# A helical minibinder on a tetratricopeptide repeat protein

The starting design is a minibinder of 94 residues that lays its first two helices against a largely helical tetratricopeptide repeat protein from Pseudonocardiaceae.

Target sequence: MTTTRPAPTCQAALVLFRRHNLTGAAAALDSLGYIDQHTGHHDQAVHHYRQALTLCRAHGNTYFAANTLDRLGHAHVALGERVAAEAVWQEALELYRTQGRDHDAERVQVHLATP

Starting binder sequence: ESEEDREEMRRLMREWAELILKMLEKFREFKESTDPNSEKLRDIKEELKQKVQEAKRLMKSNFGVDPEDLFAEFYDDDAMELFGEFSDDDDDDE

Structure prediction before any mutation:
Amino acid sequence: MTTTRPAPTCQAALVLFRRHNLTGAAAALDSLGYIDQHTGHHDQAVHHYRQALTLCRAHGNTYFAANTLDRLGHAHVALGERVAAEAVWQEALELYRTQGRDHDAERVQVHLATP
Amino acid sequence: ESEEDREEMRRLMREWAELILKMLEKFREFKESTDPNSEKLRDIKEELKQKVQEAKRLMKSNFGVDPEDLFAEFYDDDAMELFGEFSDDDDDDE
Repeated sequence: MTTTRPAPTCQAALVLFRRHNLTGAAAALDSLGYIDQHTGHHDQAVHHYRQALTLCRAHGNTYFAANTLDRLGHAHVALGERVAAEAVWQEALELYRTQGRDHDAERVQVHLATP
Repeated sequence: ESEEDREEMRRLMREWAELILKMLEKFREFKESTDPNSEKLRDIKEELKQKVQEAKRLMKSNFGVDPEDLFAEFYDDDAMELFGEFSDDDDDDE
């Protein structure tokens, strides 16, 4: 039995790579923020998370944007910036609800309720 | 098919590789200044492993680019060795 995948055309491959690369770049920036947060560089974490959000919004990836907003809230708390944390968590909560992600929404609600 | 399309793909691959290598660089710096048994170090290593494996897969399978060649354009042998540590490849080359 022979199984083959059709080779993508050059134009189709470029469209797929642009979509995947922008998603990959946003994920890499989100991971850079995660590393900075866990190494105590909370200002840098906020910076990298915001860059990831910029790419998510430019790419239209609201699903991943919610993940990054969630992480960004924790970085703001580490800096003592509770108002900023609540703002980004409110946005994440709205996205999670719109996306039907009830478990994530409940988790973020707990964070918003915790002083 | 065009040369412009191929150059655009290569440029996007480089940008992505640069971000991955920045992550590896931060990891190395943290690893050198931290308890090797730190739970934070292990968590960061797992985060990086997924990104490196995804980058290798995309570069090889869809575009015919060897990630070691691309990364070698930008970083020294130490960065390339660290990149290899996050690969699922076997360590048989001796």

The binder's first helix runs from target Cys10 and Leu14, across Ala28 and Leu32, to Thr39. Its second returns past target Ile35 and Ser31 toward His20. All structures and effects described here come from computational prediction, not measurement. Each candidate is compared with the reference, the best design up to that point. Mutated positions always belong to the binder.

## The two contact helices

The first candidate has phenylalanine in place of Met13, tryptophan in place of Leu48 and leucine in place of Phe63. Met13 and Phe63 rest on target Phe17, and Leu48 on target Ile35. These mutations are predicted to be detrimental to binding. No reliable pose emerges, so crowding by the bulky tryptophan is only one possible cause.

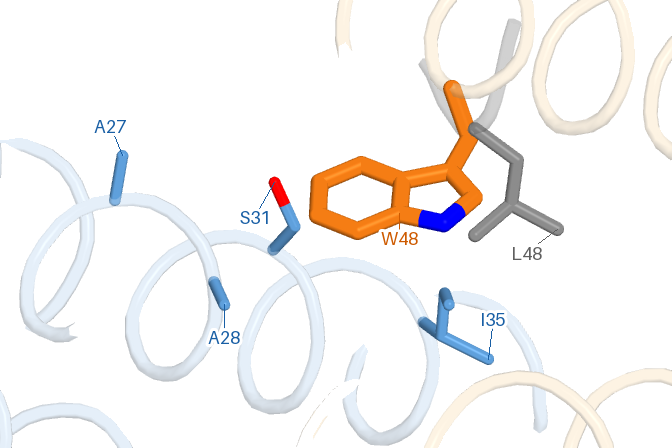
Tryptophan in place of Leu48, overlaid on the earlier pose near target Ser31 and Ile35, with the old side chain gray, the new one orange and target residues blue. In every panel, a dashed line is a polar contact in that particular model; a bond that most other predictions lack is treated as absent in the text.

The next has asparagine in place of Asp5, proline in place of Met9, tyrosine in place of Lys26 and isoleucine in place of Lys51. Asp5 and Met9 touch target Leu14, Lys26 forms a salt bridge with target Asp36, and Lys51 hydrogen-bonds to target Ser31. This is likely a far poorer binder than the reference. Its placement is uncertain, but proline may disrupt the helix, and neither lysine replacement carries a charge.

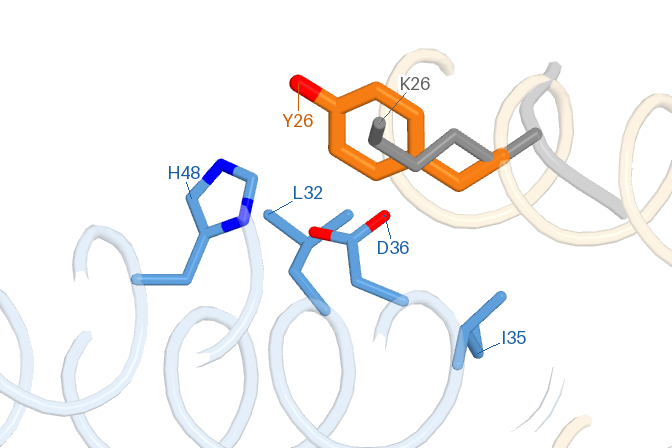
Tyrosine in place of Lys26, overlaid on the earlier pose near target Leu32, Ile35 and Asp36.

Another candidate puts phenylalanine in place of Trp16, glutamate in place of Lys22 and valine in place of Ile44. The original residues lie on target Gly24, at the edge of target Leu32 and on target Ile35, respectively. The prediction is better, and this becomes the reference. The pose shifts: Phe16 covers target Leu22, Gly24 and Ala25, Glu22 meets target Leu32, and Val44 adds target His38. Binder Glu8 trades its salt bridge with target Arg18 for one with Arg19. The smaller ring may fit this shallow surface more closely, though its contribution is not isolated.

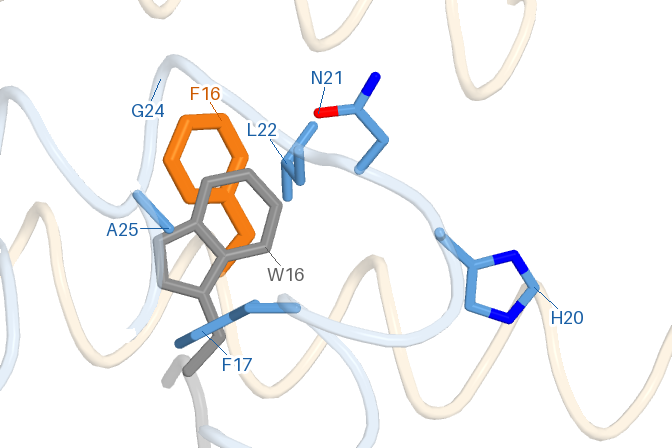
Phenylalanine in place of Trp16, with target Leu22, Gly24 and Ala25.

## Around target Ser31, Leu32 and Ile35

Aspartate in place of Glu22 comes with tyrosine in place of Phe30 and tryptophan in place of Glu47. Glu22 touches target Leu32, and Phe30 target His38 and Thr39. Glu47 hydrogen-bonds to target Ser31 and pairs with target Arg71. The variant is expected to bind much more weakly than the reference. The model cannot place it with confidence, perhaps because tryptophan brings bulk to a polar site and cannot form the salt bridge.

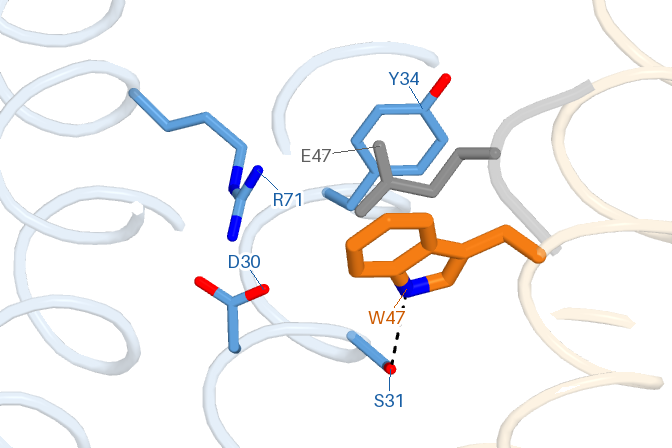
Tryptophan in place of Glu47, with target Asp30, Ser31, Tyr34 and Arg71.

The following candidate has leucine in place of Met23 and glutamate in place of both Lys40 and Asn62. Met23 sits on target Ala28, Ser31 and Leu32, Lys40 touches target His38, and Asn62 has no lasting partner. The set is predicted to benefit binding and is carried forward. Leu23 retains target Ser31 and Leu32, Glu40 only grazes target His38, and Glu62 remains free. Leucine may fill the site with less flexibility than methionine, but the contacts show no obvious gain.

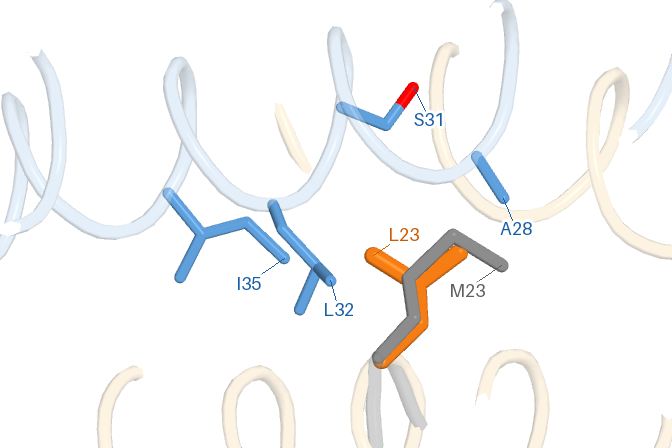
Leucine in place of Met23, with target Ala28, Ser31 and Leu32.

Next come methionine in place of Leu19, isoleucine in place of Leu23, serine in place of Glu47 and aspartate in place of Glu54. Leu19 nestles among target Phe17, Ala25, Ala28 and Leu29, Leu23 lies on target Ser31 and Leu32, Glu47 pairs with target Arg71, and Glu54 is unengaged. The result is likely a much poorer binder. No dependable pose is found, and either the reshaped hydrophobic side chains or the missing acid at position 47 could be responsible.

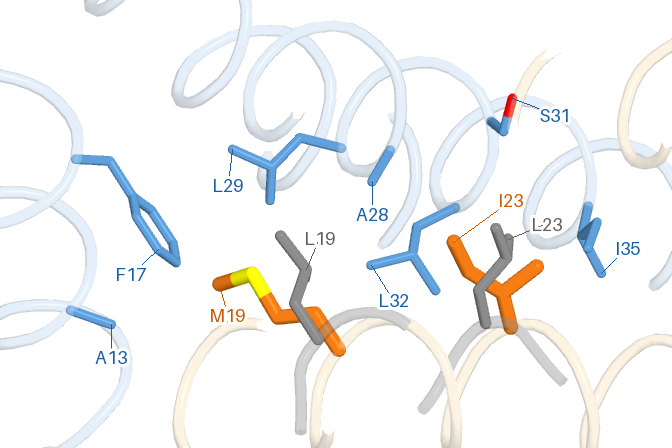
Methionine in place of Leu19 and isoleucine in place of Leu23, overlaid on the earlier pose near target Phe17, Ala28 and Leu32.

A further candidate carries leucine in place of Ile20, lysine in place of Phe27, tryptophan in place of Phe30 and arginine in place of Glu54. Ile20 and Phe27 brush target Ala28 and Ile35, respectively, while Phe30 rests on target His38 and Thr39. Against the reference, the prediction is far worse. The binding arrangement is unresolved. Phe27 may support the binder's own core, where a charge would be costly.

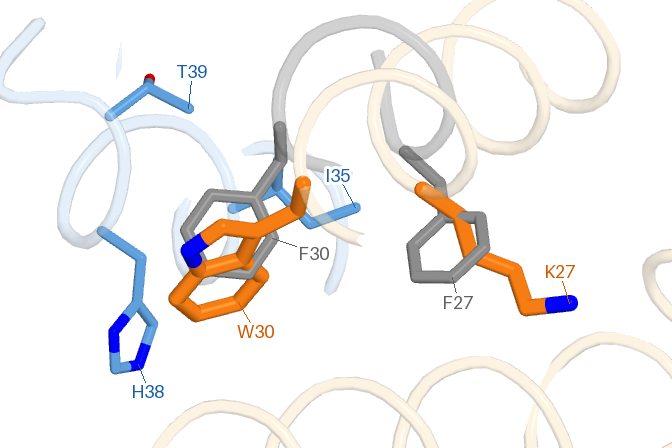
Tryptophan in place of Phe30 and lysine in place of Phe27, overlaid on the earlier pose near target Ile35, His38 and Thr39.

Arginine in place of Lys51 is then paired with lysine in place of the unengaged Glu54. Lys51 touches target Ala27 and hydrogen-bonds to Ser31. Predicted binding is essentially no different, and the reference stands. Arg51 lies against the same target residues but approaches the like charge of target Arg71, and binder Glu47 loses its bond to target Ser31. Small gains elsewhere may offset this.

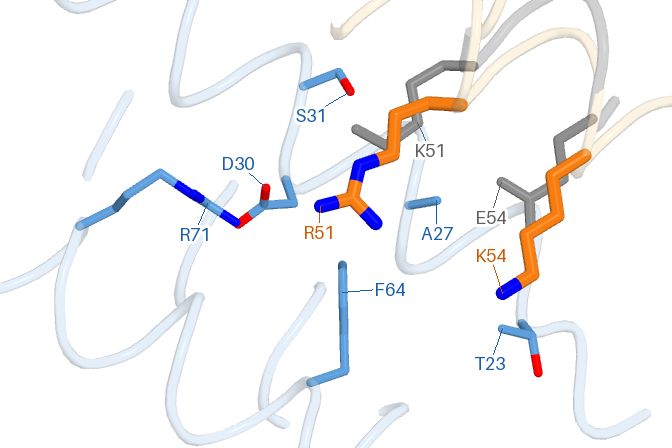
Arginine in place of Lys51 and lysine in place of Glu54, with target Ala27, Ser31 and Arg71.

## The target's loop at Asn21 and Leu22 and its flanking helices

Here the candidate has glutamine in place of Glu8, glutamate in place of Leu12 and leucine in place of Phe16. Glu8 bonds with target Arg19 and His20, Leu12 contacts target Leu16, Phe17, His20 and Leu22, and Phe16 covers target Leu22, Gly24 and Ala25. The mutations are predicted to be strongly detrimental. The binder shifts, Gln8 scarcely reaches the target, Glu12 turns to target Arg18 and Asn21, and Leu16 lacks the contact with target Leu22. The new polar bonds apparently cannot make up for the lost interactions.

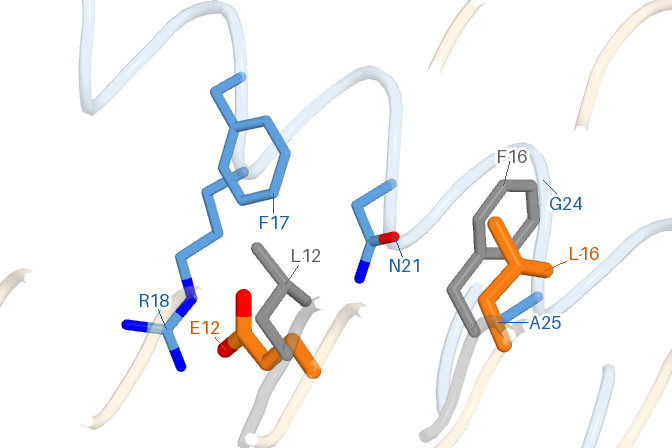
Glutamate in place of Leu12 and leucine in place of Phe16, with the old binder overlaid on the new pose near target Arg18, Asn21 and Gly24.

Tyrosine in place of Phe16 follows, with arginine in place of Glu22 and aspartate in place of Glu29. Phe16 lies beside the target's loop, Glu22 touches target Leu32, and Glu29 has no stable contact. This too is likely a far poorer binder. In a shifted pose, Tyr16 keeps only target Gly24, Arg22 hydrogen-bonds to target His48, and binder Glu8 loses target Arg19 and His20. The charge reversal at position 22 may help displace the helix.

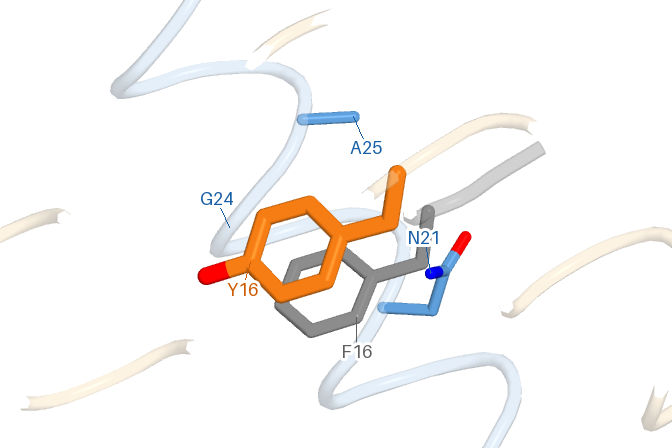
Tyrosine in place of Phe16, with the old binder overlaid on the new pose near target Asn21, Gly24 and Ala25.

The next candidate combines proline in place of Glu3, glutamine in place of Arg11 and arginine in place of both Lys45 and Lys51. Only Arg11, on target Leu16, and Lys51, on target Ala27 and Ser31, engage the target. The computed result is better, making this the reference. Gln11 and Arg51 preserve those contacts, and binder Val44 gains target Tyr34. Since Arg51 also appears in an earlier neutral pair, the benefit may lie elsewhere, perhaps in removing a positive charge near target Arg19.

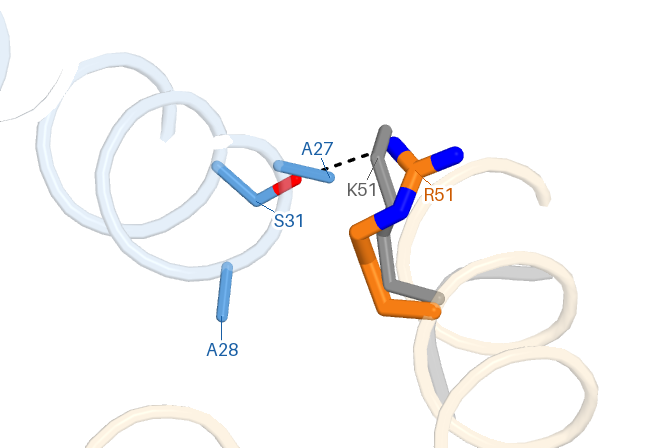
Arginine in place of Lys51, with target Ala27, Ala28 and Ser31.

## The central hydrophobic face and its margins

Glutamine in place of Leu19 comes with asparagine in place of both Leu23 and Phe27. Together the original residues cover a largely nonpolar strip from target Phe17 through Leu29 and Leu32 to Ile35. The variant is predicted to be a much weaker binder. It finds no convincing pose, plausibly because amides give up water here without gaining enough hydrogen-bond partners.

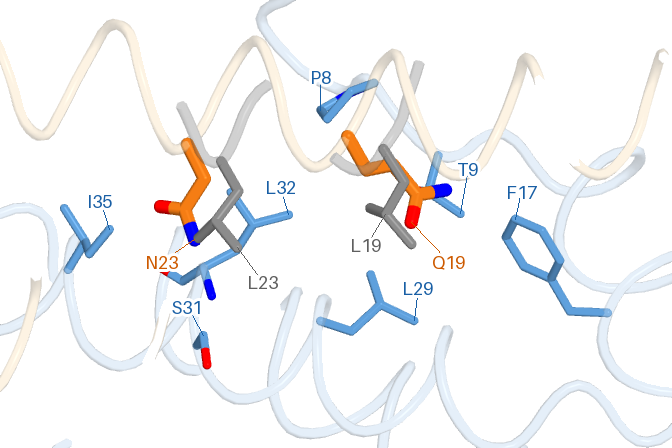
Glutamine in place of Leu19 and asparagine in place of Leu23, overlaid on the earlier pose near target Phe17, Leu29 and Leu32.

Another candidate has alanine in place of Ser33, which makes no steady contact, and glutamate in place of Leu58, which skims target Gly24. The pair is predicted to be beneficial and is retained. Ala33 stays off the target, while Glu58 rests on target Leu22 and hydrogen-bonds to the backbone of Thr23 and Gly24. The carboxylate probably caps the exposed amides at the start of that target helix, which leucine cannot do.

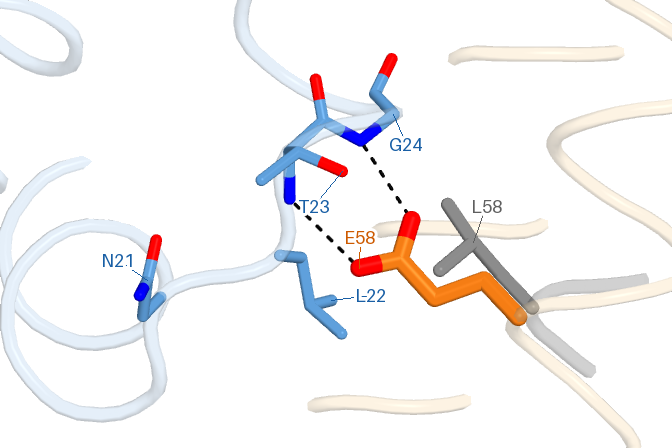
Glutamate in place of Leu58, with target Leu22, Thr23 and Gly24.

Arginine in place of Gln53 and valine in place of Leu70 alter positions with no persistent target contact. The candidate is likely a better binder and becomes the reference. Neither new residue engages the target, although binder Glu58 gains a hydrogen bond to target Thr23. The contacts do not explain how these mutations act.

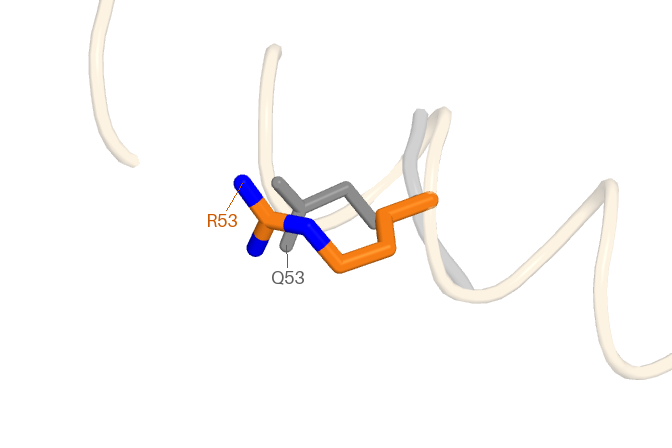
Arginine in place of Gln53, with no target residue close enough to be drawn.

Then come tryptophan in place of Gln11, isoleucine in place of Phe16 and leucine in place of Glu47. Gln11 touches target Leu16, Phe16 covers target Leu22, Gly24 and Ala25, and Glu47 bonds with target Ser31 and Arg71. The modelled outcome is far worse than the reference. Trp11 adds target Ala12 and Ala13, but Ile16 touches only target Phe17, and Leu47 merely leans on target Ser31. Losing the ring's fit and the polar bonds probably outweighs the added surface.

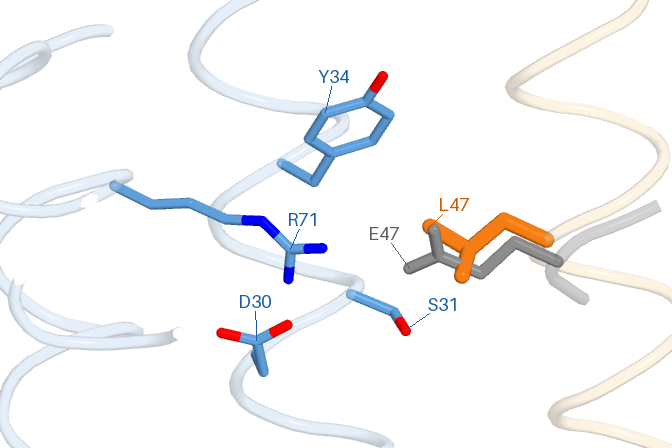
Leucine in place of Glu47, with target Ser31, Tyr34 and Arg71.

Aspartate in place of Glu15 accompanies tyrosine in place of Phe16. Glu15 lies on target Ala13 and Phe17, and Phe16 remains beside the target's loop. Predicted binding is about the same, so the reference is kept. Asp15 preserves its predecessor's contacts, and Tyr16 holds target Leu22 and Gly24. Tyrosine thus seems tolerable, suggesting that its earlier poor showing owes more to the accompanying mutations or the different background.

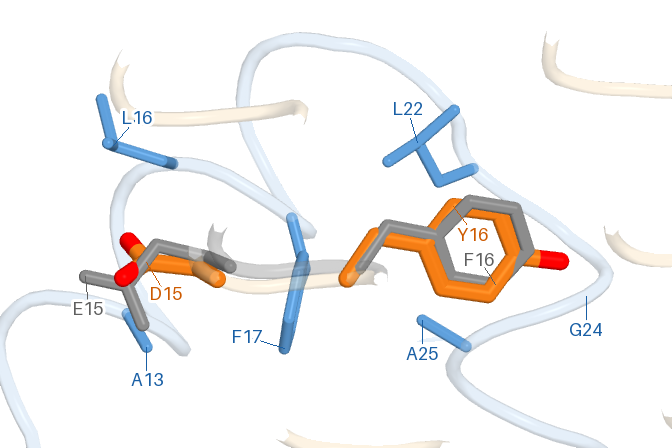
Tyrosine in place of Phe16 and aspartate in place of Glu15, with target Ala13, Phe17, Leu22 and Gly24.

## What the target asks of a binder

The best design overall is the reference that acquires Arg53 and Val70. It has a confidently modelled interface and is predicted to bind far better than the start.

Final binder sequence: ESPEDREEMRQLMREFAELILELLEKFREFKEATDPNSEELRDVREELKQRVREAKREMKSEFGVDPEDVFAEFYDDDAMELFGEFSDDDDDDE

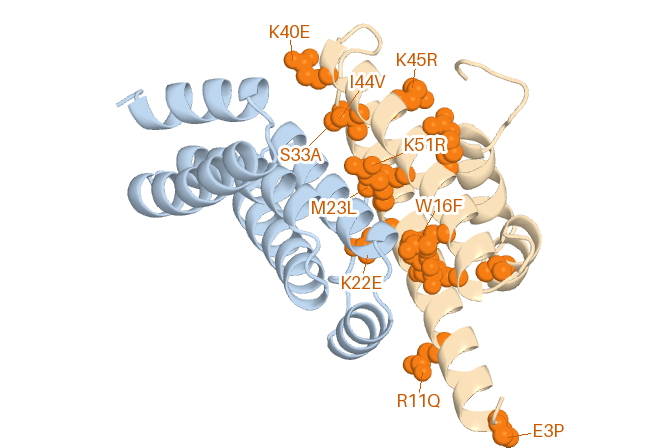
The final complex, with the target pale blue, the binder pale orange and side chains that differ from the start as orange spheres.

Because mutations are tested in groups, individual preferences remain inferences. The predictions favor a hydrophobic stripe of binder Leu12, Leu19, Leu23, Phe30, Val44 and Leu48, running from target Leu16 and Phe17 to Ile35 and Thr39. At binder position 16, they favor a single aromatic ring over target Leu22 and Gly24.

Around this stripe, the predictions favor matched polar groups. Binder Glu8 meets target Arg19 and His20, Lys26 meets target Asp36, Glu47 meets target Ser31 and Arg71, and Glu58 meets the target backbone at Thr23 and Gly24. Lysine or arginine at position 51 can bond with target Ser31. The combinations to avoid are those that make the stripe or neighboring Phe27 polar, enlarge Phe30 or Leu48, put an aliphatic residue at position 16, remove the acid at position 47, or place proline well inside the first helix.